Fitting an antibody to the charged helices of a MarR regulator

The chemical problem at this site is a helical surface that mixes arginines, lysine and glutamates with tryptophan, leucine and small residues. A binder has to accommodate the charges while covering the nonpolar patches between them. The target is a MarR-family DNA-binding transcriptional regulator from Hyphomicrobiales, possibly just one domain of it. All structures and binding effects here, however plausible, are computed rather than measured.

Target sequence: MTSTPDDAAVSAWVALARAYRLAFATFEARLKAENLPPMAWYDALWELEKAGEAGLRPFELEQAMLFEQYNLSRLVERLARAGLVERCPCPEDRRGQVLSITAEGKATRARMWRVYGAALAETIGGRLDDGELRLLADLLRKLG

Starting antibody Fv: VH: QVQLQQWGAGLLKPSETLSLTCGVYGESFSGYLWSWVRQPPGKRLEWIGEINSKGMTWYHPSLKSRVTISLDMSKNQFSLNLTSVTAADTAVYFCARIGTGPTVRLEPWGQGTLVTVSS VL: DIQMTQSPSFVSASVGDRVTITCRASQGIFSNLAWYQQKPGKAPKLVIYAASNLQSGVPSRFSGSGSGTEFTLTISSLQPEDFATYYCQHGGEYISFGQGTKLEIK

Predicted starting complex, target first:
Amino acid sequence: MTSTPDDAAVSAWVALARAYRLAFATFEARLKAENLPPMAWYDALWELEKAGEAGLRPFELEQAMLFEQYNLSRLVERLARAGLVERCPCPEDRRGQVLSITAEGKATRARMWRVYGAALAETIGGRLDDGELRLLADLLRKLG
Amino acid sequence: QVQLQQWGAGLLKPSETLSLTCGVYGESFSGYLWSWVRQPPGKRLEWIGEINSKGMTWYHPSLKSRVTISLDMSKNQFSLNLTSVTAADTAVYFCARIGTGPTVRLEPWGQGTLVTVSS
Amino acid sequence: DIQMTQSPSFVSASVGDRVTITCRASQGIFSNLAWYQQKPGKAPKLVIYAASNLQSGVPSRFSGSGSGTEFTLTISSLQPEDFATYYCQHGGEYISFGQGTKLEIK
């Protein structure tokens, strides 16, 4: 094959981009069908749940999230309106805020994982065996 | 410590509605999912569905058309209604709390209520 | 819907024996698996969660292992109070239980 640029890098990139797009669309569709919030909410809630009672400052949350947010402040406001996240005064900087997950936020994140995790198992986990999954993860870590 | 106690009628005729209530003691509903699970005689446990503190419900597809789970915040109770029962619905019914961690676990459980549907 | 299959269906064993019970998921479930002990006329009792974590108050002779599709519950030295039926449980979109393994005194 002599197509330019026909190297393995282009092929791997196209395959990766398509796989991500399909999987993410599946996750979003499944959550919506169950009247659950979108993936960005799961991302934020999970990071805040991992942080525990200490919580995270908005910048820390942004850095920890898997998916980039163009407007983190709006996402946080929507989470707070839904009762899933609280804003508290920062102990070390009274001008700042610390974000923490609420009891309802934890329950919502847990229910979302039930749906999201099942979709993940069906898309990625169901099409590759455990050895292939470990290899795929190892290869992708070399890129990031 | 959190305890669940359940009650309701245990003997039904076909086509009647099963109605059970679970009282939650020592904790509020917030932060957890609250479930009903049943066990037909000699068979495996079967998850029926669950409810959160805002009244959102999720049901097993095989029962979705007949089941309603609801909560009463003022009494700290949640309930199960299963319509149009048949002999296949004979089982011990349990309520259980679902934790909020990264994996699903049911703890604690109610004491169980045997519901028998006469043939 | 993910099916959970346990083996064996029953185990006949003596006090002091080491017992291993297996649970297989029809699809990969990562480590989202719990084990329950149930005695006749009683509600199930959580023993292991997240495949390998021992629930508070459960004796250390109980252990769990596995990930993906294959999971085991091990009782390292059987005690009289351990004779019961054991169930595995997966918590996906729907919660699924195995058919149970009855552990009987020999």
């Amino acid at each position: 094959m002599t197509s330019t640029p026909d190297d393995a890098a282009v092929s791997a990139w196209v395959a990766l981009a398509r796989a991500y797009r399909l999987a993410f669309a599946t996750f979003e569709a499944r959550l919506k069908a169950e009247n659950l919030p979108p993936m960005a909410w799961y991302d934020a809630l999970w990071e805040l749940e991992k942080a525990g009672e200490a919580g995270l400052r908005p910048f820390e949350l942004e850095q920890a999230m898997l998916f980039e947010q163009y407007n983190l402040s709006r996402l946080v406001e929507r989470l707070a309106r839904a009762g899933l996240v609280e804003r508290c005064p920062c102990p070390e900087d009274r001008r700042g805020q610390v974000l923490s997950i609420t009891a309802e936020g934890k329950a919502t994140r847990a229910r979302m994982w039930r749906v999201y995790g099942a979709a993940l198992a069906e898309t990625i986990g169901g099409r590759l065996d455990d050895g292939e999954l470990r290899l795929l993860a190892d290869l992708l870590r070399k890129l990031g | 410590q959190v305890q669940l106690q359940q009650w309701g009628a245990g003997l039904l005729k076909p086509s009647e509605t099963l109605s059970l209530t679970c009282g939650v003691y020592g904790e509020s509903f917030s932060g957890y999912l609250w479930s009903w699970v049943r066990q037909p005689p000699g068979k495996r446990l079967e998850w029926i569905g669950e409810i959160n503190s805002k009244g959102m419900t999720w049901y097993h597809p095989s029962l979705k058309s007949r089941v309603t789970i609801s909560l009463d915040m003022s009494k700290n109770q949640f309930s199960l209604n299963l319509t149009s029962v048949t002999a296949a619905d004979t089982a011990v019914y349990f309520c259980a709390r679902i934790g909020t961690g990264p994996t699903v676990r049911l703890e604690p459980w109610g004491q169980g209520t045997l519901v028998t549907v006469s043939s | 819907d993910i099916q959970m299959t346990q083996s064996p269906s029953f185990v006949s064993a003596s006090v002091g024996d080491r017992v291993t019970i297996t649970c297989r998921a029809s699809q990969g479930i990562f480590s989202n698996l719990a084990w329950y002990q149930q005695k006749p006329g009683k509600a199930p009792k959580l023993v292991i969660y997240a495949a390998s974590n021992l629930q508070s108050g459960v004796p250390s002779r109980f252990s769990g292992s596995g990930s993906g599709t294959e999971f085991t519950l091990t009782i390292s030295s059987l005690q009289p109070e351990d004779f019961a039926t054991y169930y595995c449980q997966h918590g996906g979109e729907y919660i699924s239980f195995g058919q149970g393994t009855k552990l009987e005194i020999k």

Binder residues carry VH or VL and are numbered sequentially along each chain, with no antibody numbering scheme. Residues without a chain label belong to the target. Each variant is built on the running best and compared with it.

The first variant combines VH Trp58Glu in CDR-H2 with VH Thr100Arg in CDR-H3. VH Trp58 hydrogen-bonds to the Glu34 backbone and packs against Glu34, Leu36 and Arg111, while VH Thr100 touches Lys106 and Ala107 and bonds through its backbone to Arg109. Predicted binding is sharply reduced, with no reliable pose. Each replacement could bring like charges together, but their effects cannot be separated.

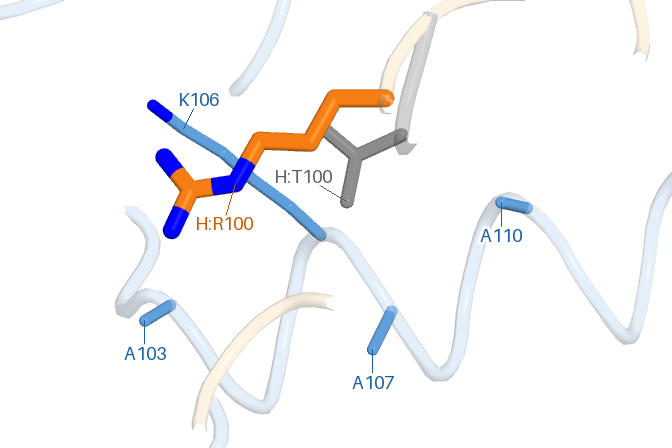
VH Thr100Arg overlaid on the earlier pose near Lys106 and Ala107, with the old side chain gray, the new one orange and target residues blue. Only one of the repeated predictions is pictured each time, with dashes for its possible hydrogen bonds; the text goes by what most predictions agree on, which may be fewer bonds.

Next, VH Gly31Arg in CDR-H1 is paired with VH Thr100Tyr. The glycine only grazes Ala103, Glu104 and Ala107, beside the threonine's contact with Lys106 and Ala107. The pair is expected to hurt badly, and no dependable complex emerges. Added bulk against this stretch of helix is a possible cause.

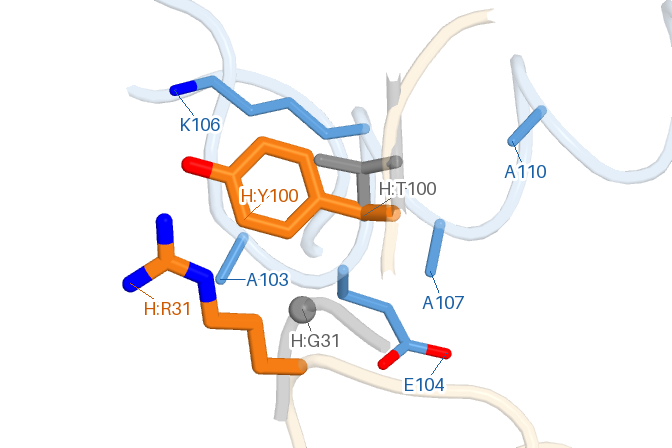
VH Thr100Tyr and VH Gly31Arg near Ala103, Glu104, Lys106 and Ala107.

VL Gly92Arg alters a CDR-L3 residue whose backbone hydrogen-bonds to Arg114. This variant scores far below the running best and cannot be placed with confidence. A positive charge so near Arg114 may be unwelcome.

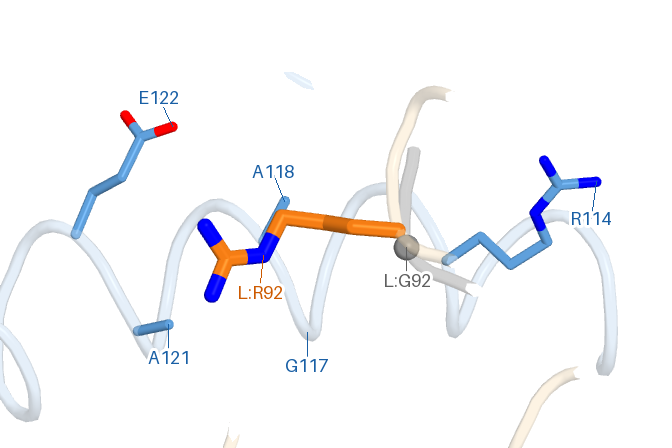
VL Gly92Arg beside Arg114, Gly117 and Ala118.

VH Trp58Phe keeps an aromatic ring where tryptophan meets Glu34, Leu36 and Arg111. It is predicted to diminish binding greatly, leaving the pose uncertain. Phenylalanine is smaller and lacks the indole NH, so it probably cannot supply the same packing or the hydrogen bond to the Glu34 backbone.

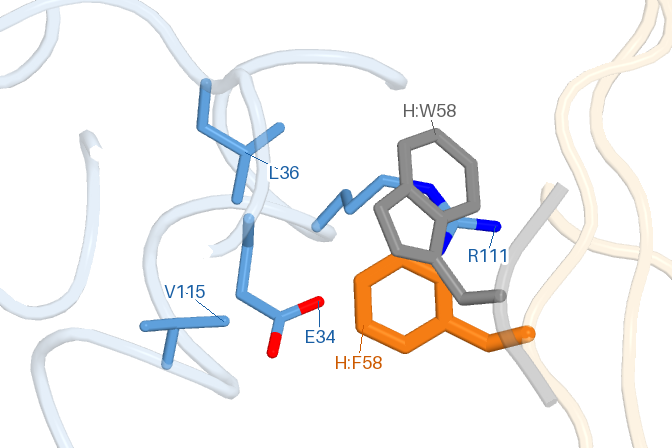
VH Trp58Phe among Glu34, Leu36 and Arg111.

In CDR-H3, VH Pro102Met replaces a proline that makes a backbone hydrogen bond to Trp113. Predicted binding is greatly improved, and this becomes the running best. Methionine keeps that bond and packs against Trp46 and Trp113, while VL Glu93 gains contact with Glu34. The longer nonpolar side chain likely covers aromatic surface that proline cannot reach.

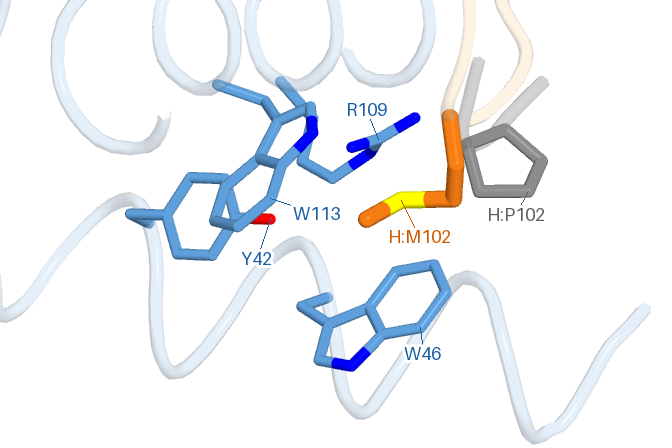
VH Pro102Met with Tyr42, Trp46 and Trp113.

VH Trp58Met puts a flexible chain in place of the ring that bonds to the Glu34 backbone and rests on Leu36 and Arg111. The variant scores far below the running best, without a trustworthy pose. Nonpolar character alone seems insufficient here.

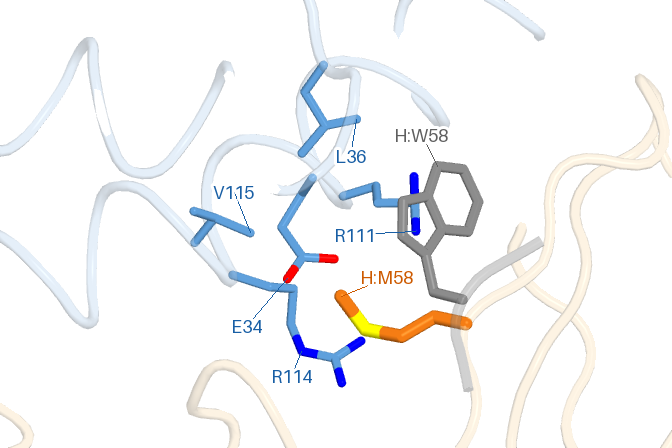
VH Trp58Met near Glu34, Leu36 and Arg111.

VH Trp58Arg and VH Thr100Phe come together, replacing that same tryptophan and the threonine that touches Lys106 and bonds to Arg109. Predicted binding is heavily reduced, and the placement is again unreliable. Losing the indole could explain this by itself, so little can be said about the phenylalanine.

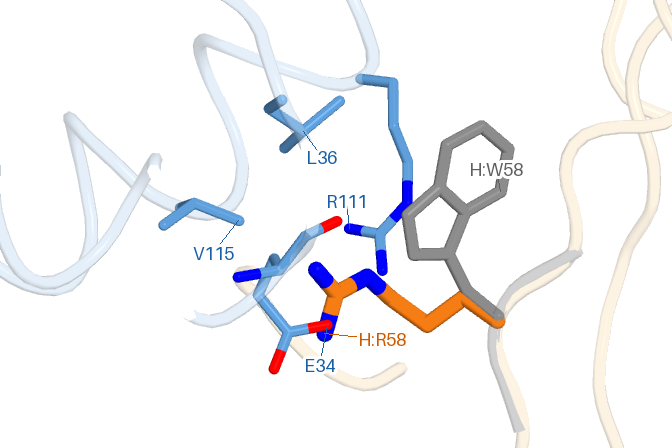
VH Trp58Arg overlaid on the earlier pose near Glu34, Leu36 and Arg111.

VL Glu93Arg reverses a charge in CDR-L3. The glutamate lies against the like-charged Glu34 and makes backbone hydrogen bonds to Arg111 and Arg114. The replacement is predicted to boost binding and joins VH Met102 in the running best. Arginine forms a salt bridge with Glu34 and keeps the bond to Arg111, though not the one to Arg114. Turning repulsion into attraction is the likely benefit.

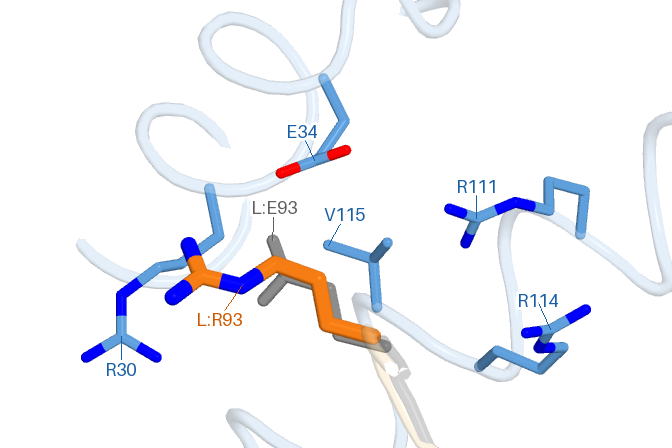
VL Glu93Arg among Arg30, Glu34, Arg111 and Arg114.

The next variant joins VH Lys54Arg in CDR-H2 with the reversion VL Arg93Glu. The lysine bonds to the Ala82 backbone and packs on Glu104, and the arginine pairs with Glu34. Predicted binding is reduced. VH Arg54 reproduces the lysine's contacts, while VL Glu93 finds a salt bridge with Arg30 but sits near Glu34 again. Given the preceding result, the reversion is the likelier cause.

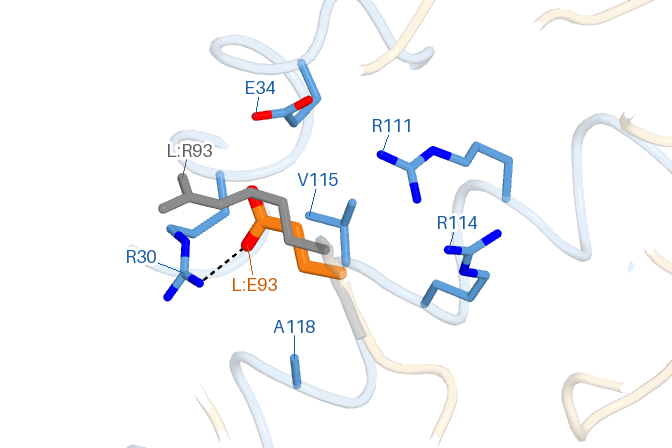
VL Arg93Glu with Arg30, Glu34, Arg111 and Arg114.

VH Met102Leu changes the side chain resting on Trp46 and Trp113. Predicted binding is essentially unchanged, and methionine stays. Leucine contacts both rings and keeps the backbone bond, suggesting that nonpolar bulk matters more here than the sulfur.

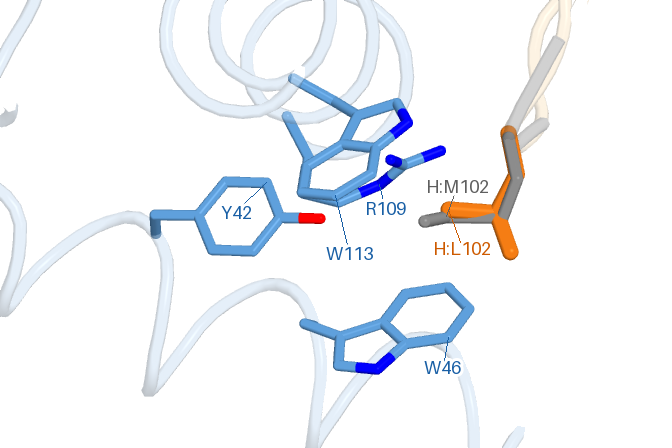
VH Met102Leu against Trp46 and Trp113.

VH Gly31Tyr adds a ring to a residue that, in the current model, shares a backbone hydrogen bond with Ala103. It is expected to hurt considerably. Tyrosine packs on Ala103 without that bond, VH Ser30 gains a backbone bond to Glu104, and VH Trp58 loses its packing on Glu34. The ring may force a tight approach to shift.

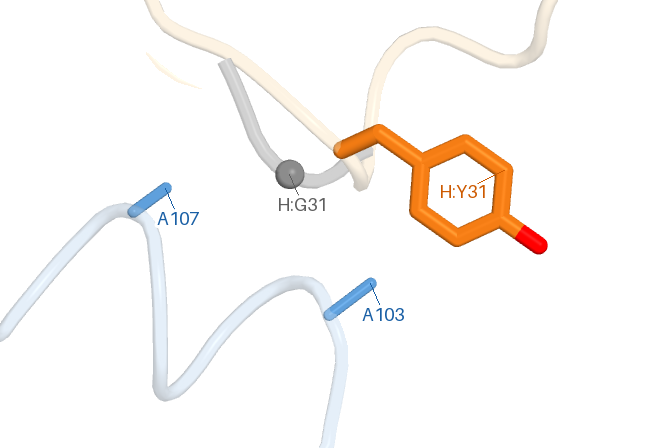
VH Gly31Tyr beside Ala103 and Ala107.

In CDR-L1, VL Phe30Leu shrinks a side chain that lies on Leu120 and Ala121. It scores below the running best. Leucine merely brushes Trp113 and Leu120, and farther away VH Met56 and VH Trp58 lose packing on Asn35 and Glu34, respectively. The broad ring probably fills this patch better and helps set the binder's angle.

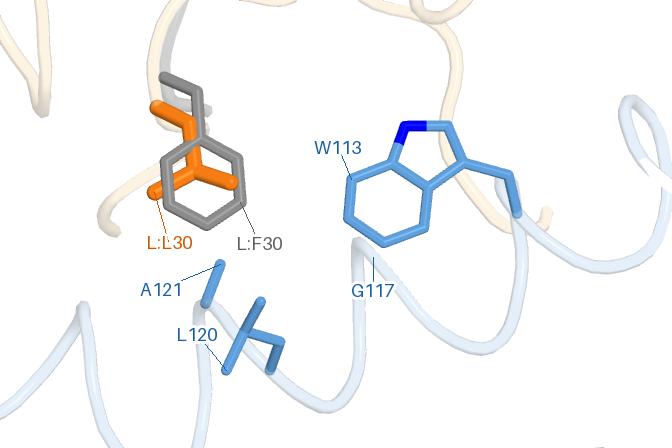
VL Phe30Leu near Trp113, Leu120 and Ala121.

VL Gly28Arg and VL Gly92Phe replace a CDR-L1 glycine that hardly reaches Ala121 and the CDR-L3 glycine bonded to Arg114. Predicted binding is improved, and both enter the running best. VL Arg28 packs on Gly125, bonds to its backbone and forms a salt bridge with Asp130. VL Phe92 covers Arg114, Gly117 and Ala118. VL Gly91 picks up a backbone bond to Arg114, while VL Arg93 loses its bond to Arg111.

Either replacement, or both, could supply the gain. Since a ring fits at VL position 92, the earlier trouble with arginine there may reflect charge more than size.

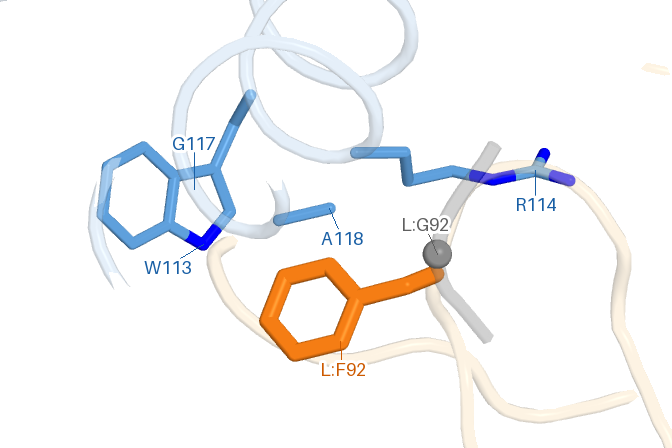
VL Gly92Phe with Trp113, Arg114, Gly117 and Ala118.

VH Gly31Arg is now combined with VH Trp58Leu. The glycine lightly touches Ala103, Glu104 and Ala107, and the tryptophan spans Glu34, Leu36 and Arg111. The pair is predicted to diminish binding severely. The new arginine scarcely meets Ala103, and leucine retains only Arg111. VH Leu33 loses its packing on Arg111 and VH Met56 leaves Asn35, and rearranged backbone bonds apparently do not compensate. Other replacements at each position fare poorly alone, so both may contribute.

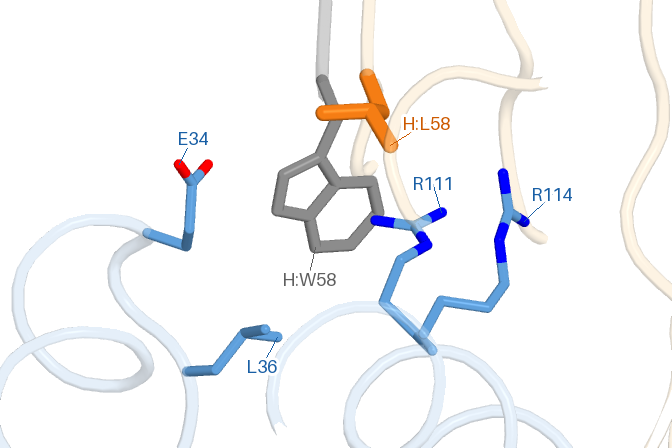
VH Trp58Leu near Glu34, Leu36 and Arg111.

VH Trp58Phe is paired with VL Arg28Gly, removing the indole from Glu34, Leu36 and Arg111 and the arginine from Gly125 and Asp130. This scores below the running best. Phenylalanine reaches only Arg111, glycine just skims Ala121, and the packing of VH Met56 on Asn35 and VL Phe30 on Gly117 disappears. The lost tryptophan could account for the drop, so the separate value of VL Arg28 remains unsettled.

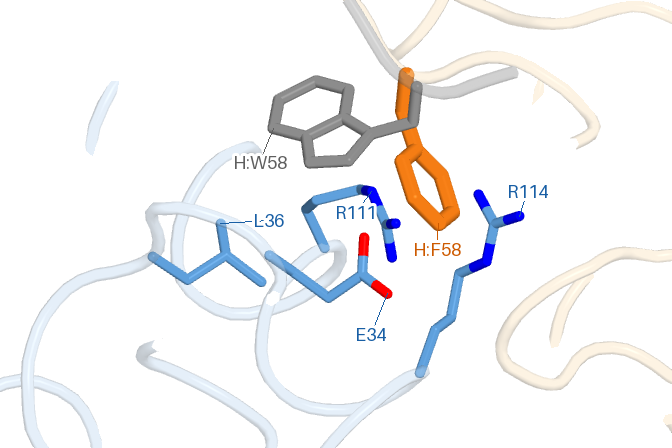
VH Trp58Phe with Glu34, Leu36, Arg111 and Arg114.

The overall best carries VH Pro102Met, VL Gly28Arg, VL Gly92Phe and VL Glu93Arg. Its predicted binding is greatly improved over the start, and its interface is modelled with confidence.

Final sequence: VH: QVQLQQWGAGLLKPSETLSLTCGVYGESFSGYLWSWVRQPPGKRLEWIGEINSKGMTWYHPSLKSRVTISLDMSKNQFSLNLTSVTAADTAVYFCARIGTGMTVRLEPWGQGTLVTVSS VL: DIQMTQSPSFVSASVGDRVTITCRASQRIFSNLAWYQQKPGKAPKLVIYAASNLQSGVPSRFSGSGSGTEFTLTISSLQPEDFATYYCQHGFRYISFGQGTKLEIK

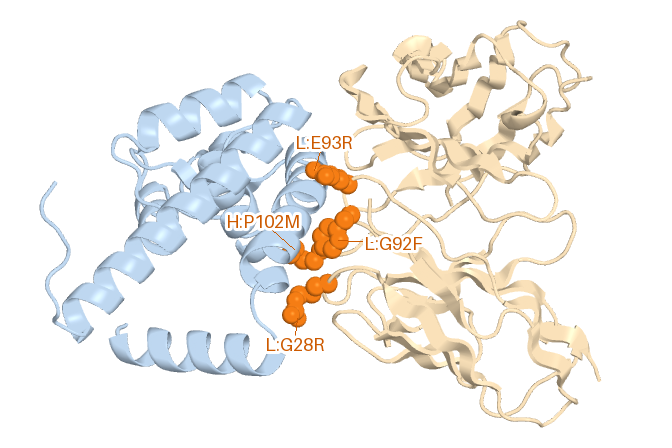
The whole final complex, with the target pale blue, the binder pale orange and side chains that differ from the start as orange spheres.

For this target, the predictions favor nonpolar side chains on the exposed patches: methionine or leucine at VH position 102 against Trp46 and Trp113, and phenylalanine at VL position 30 over Leu120 and Ala121. They favor tryptophan at VH position 58, which combines broad packing with a hydrogen bond to the Glu34 backbone. VL Phe92 over Gly117 and Ala118 and VL Arg28 beside Asp130 are supported as a pair.

Arginine is preferred to glutamate at VL position 93, although in the final model it lies near Arg30 and lacks the Glu34 salt bridge, so relief of repulsion may be its lasting contribution. VH Glu50 pairs with Arg111 and Arg114, and VH Ser53 and VH Lys54 meet Glu104, but none of these is tested alone.

The predictions argue against replacing VH Trp58, adding bulk at VH Gly31, trading VL Phe30 for leucine or putting arginine at VL position 92. Large residues at VH position 100 also warrant caution, though they appear only alongside other suspect replacements.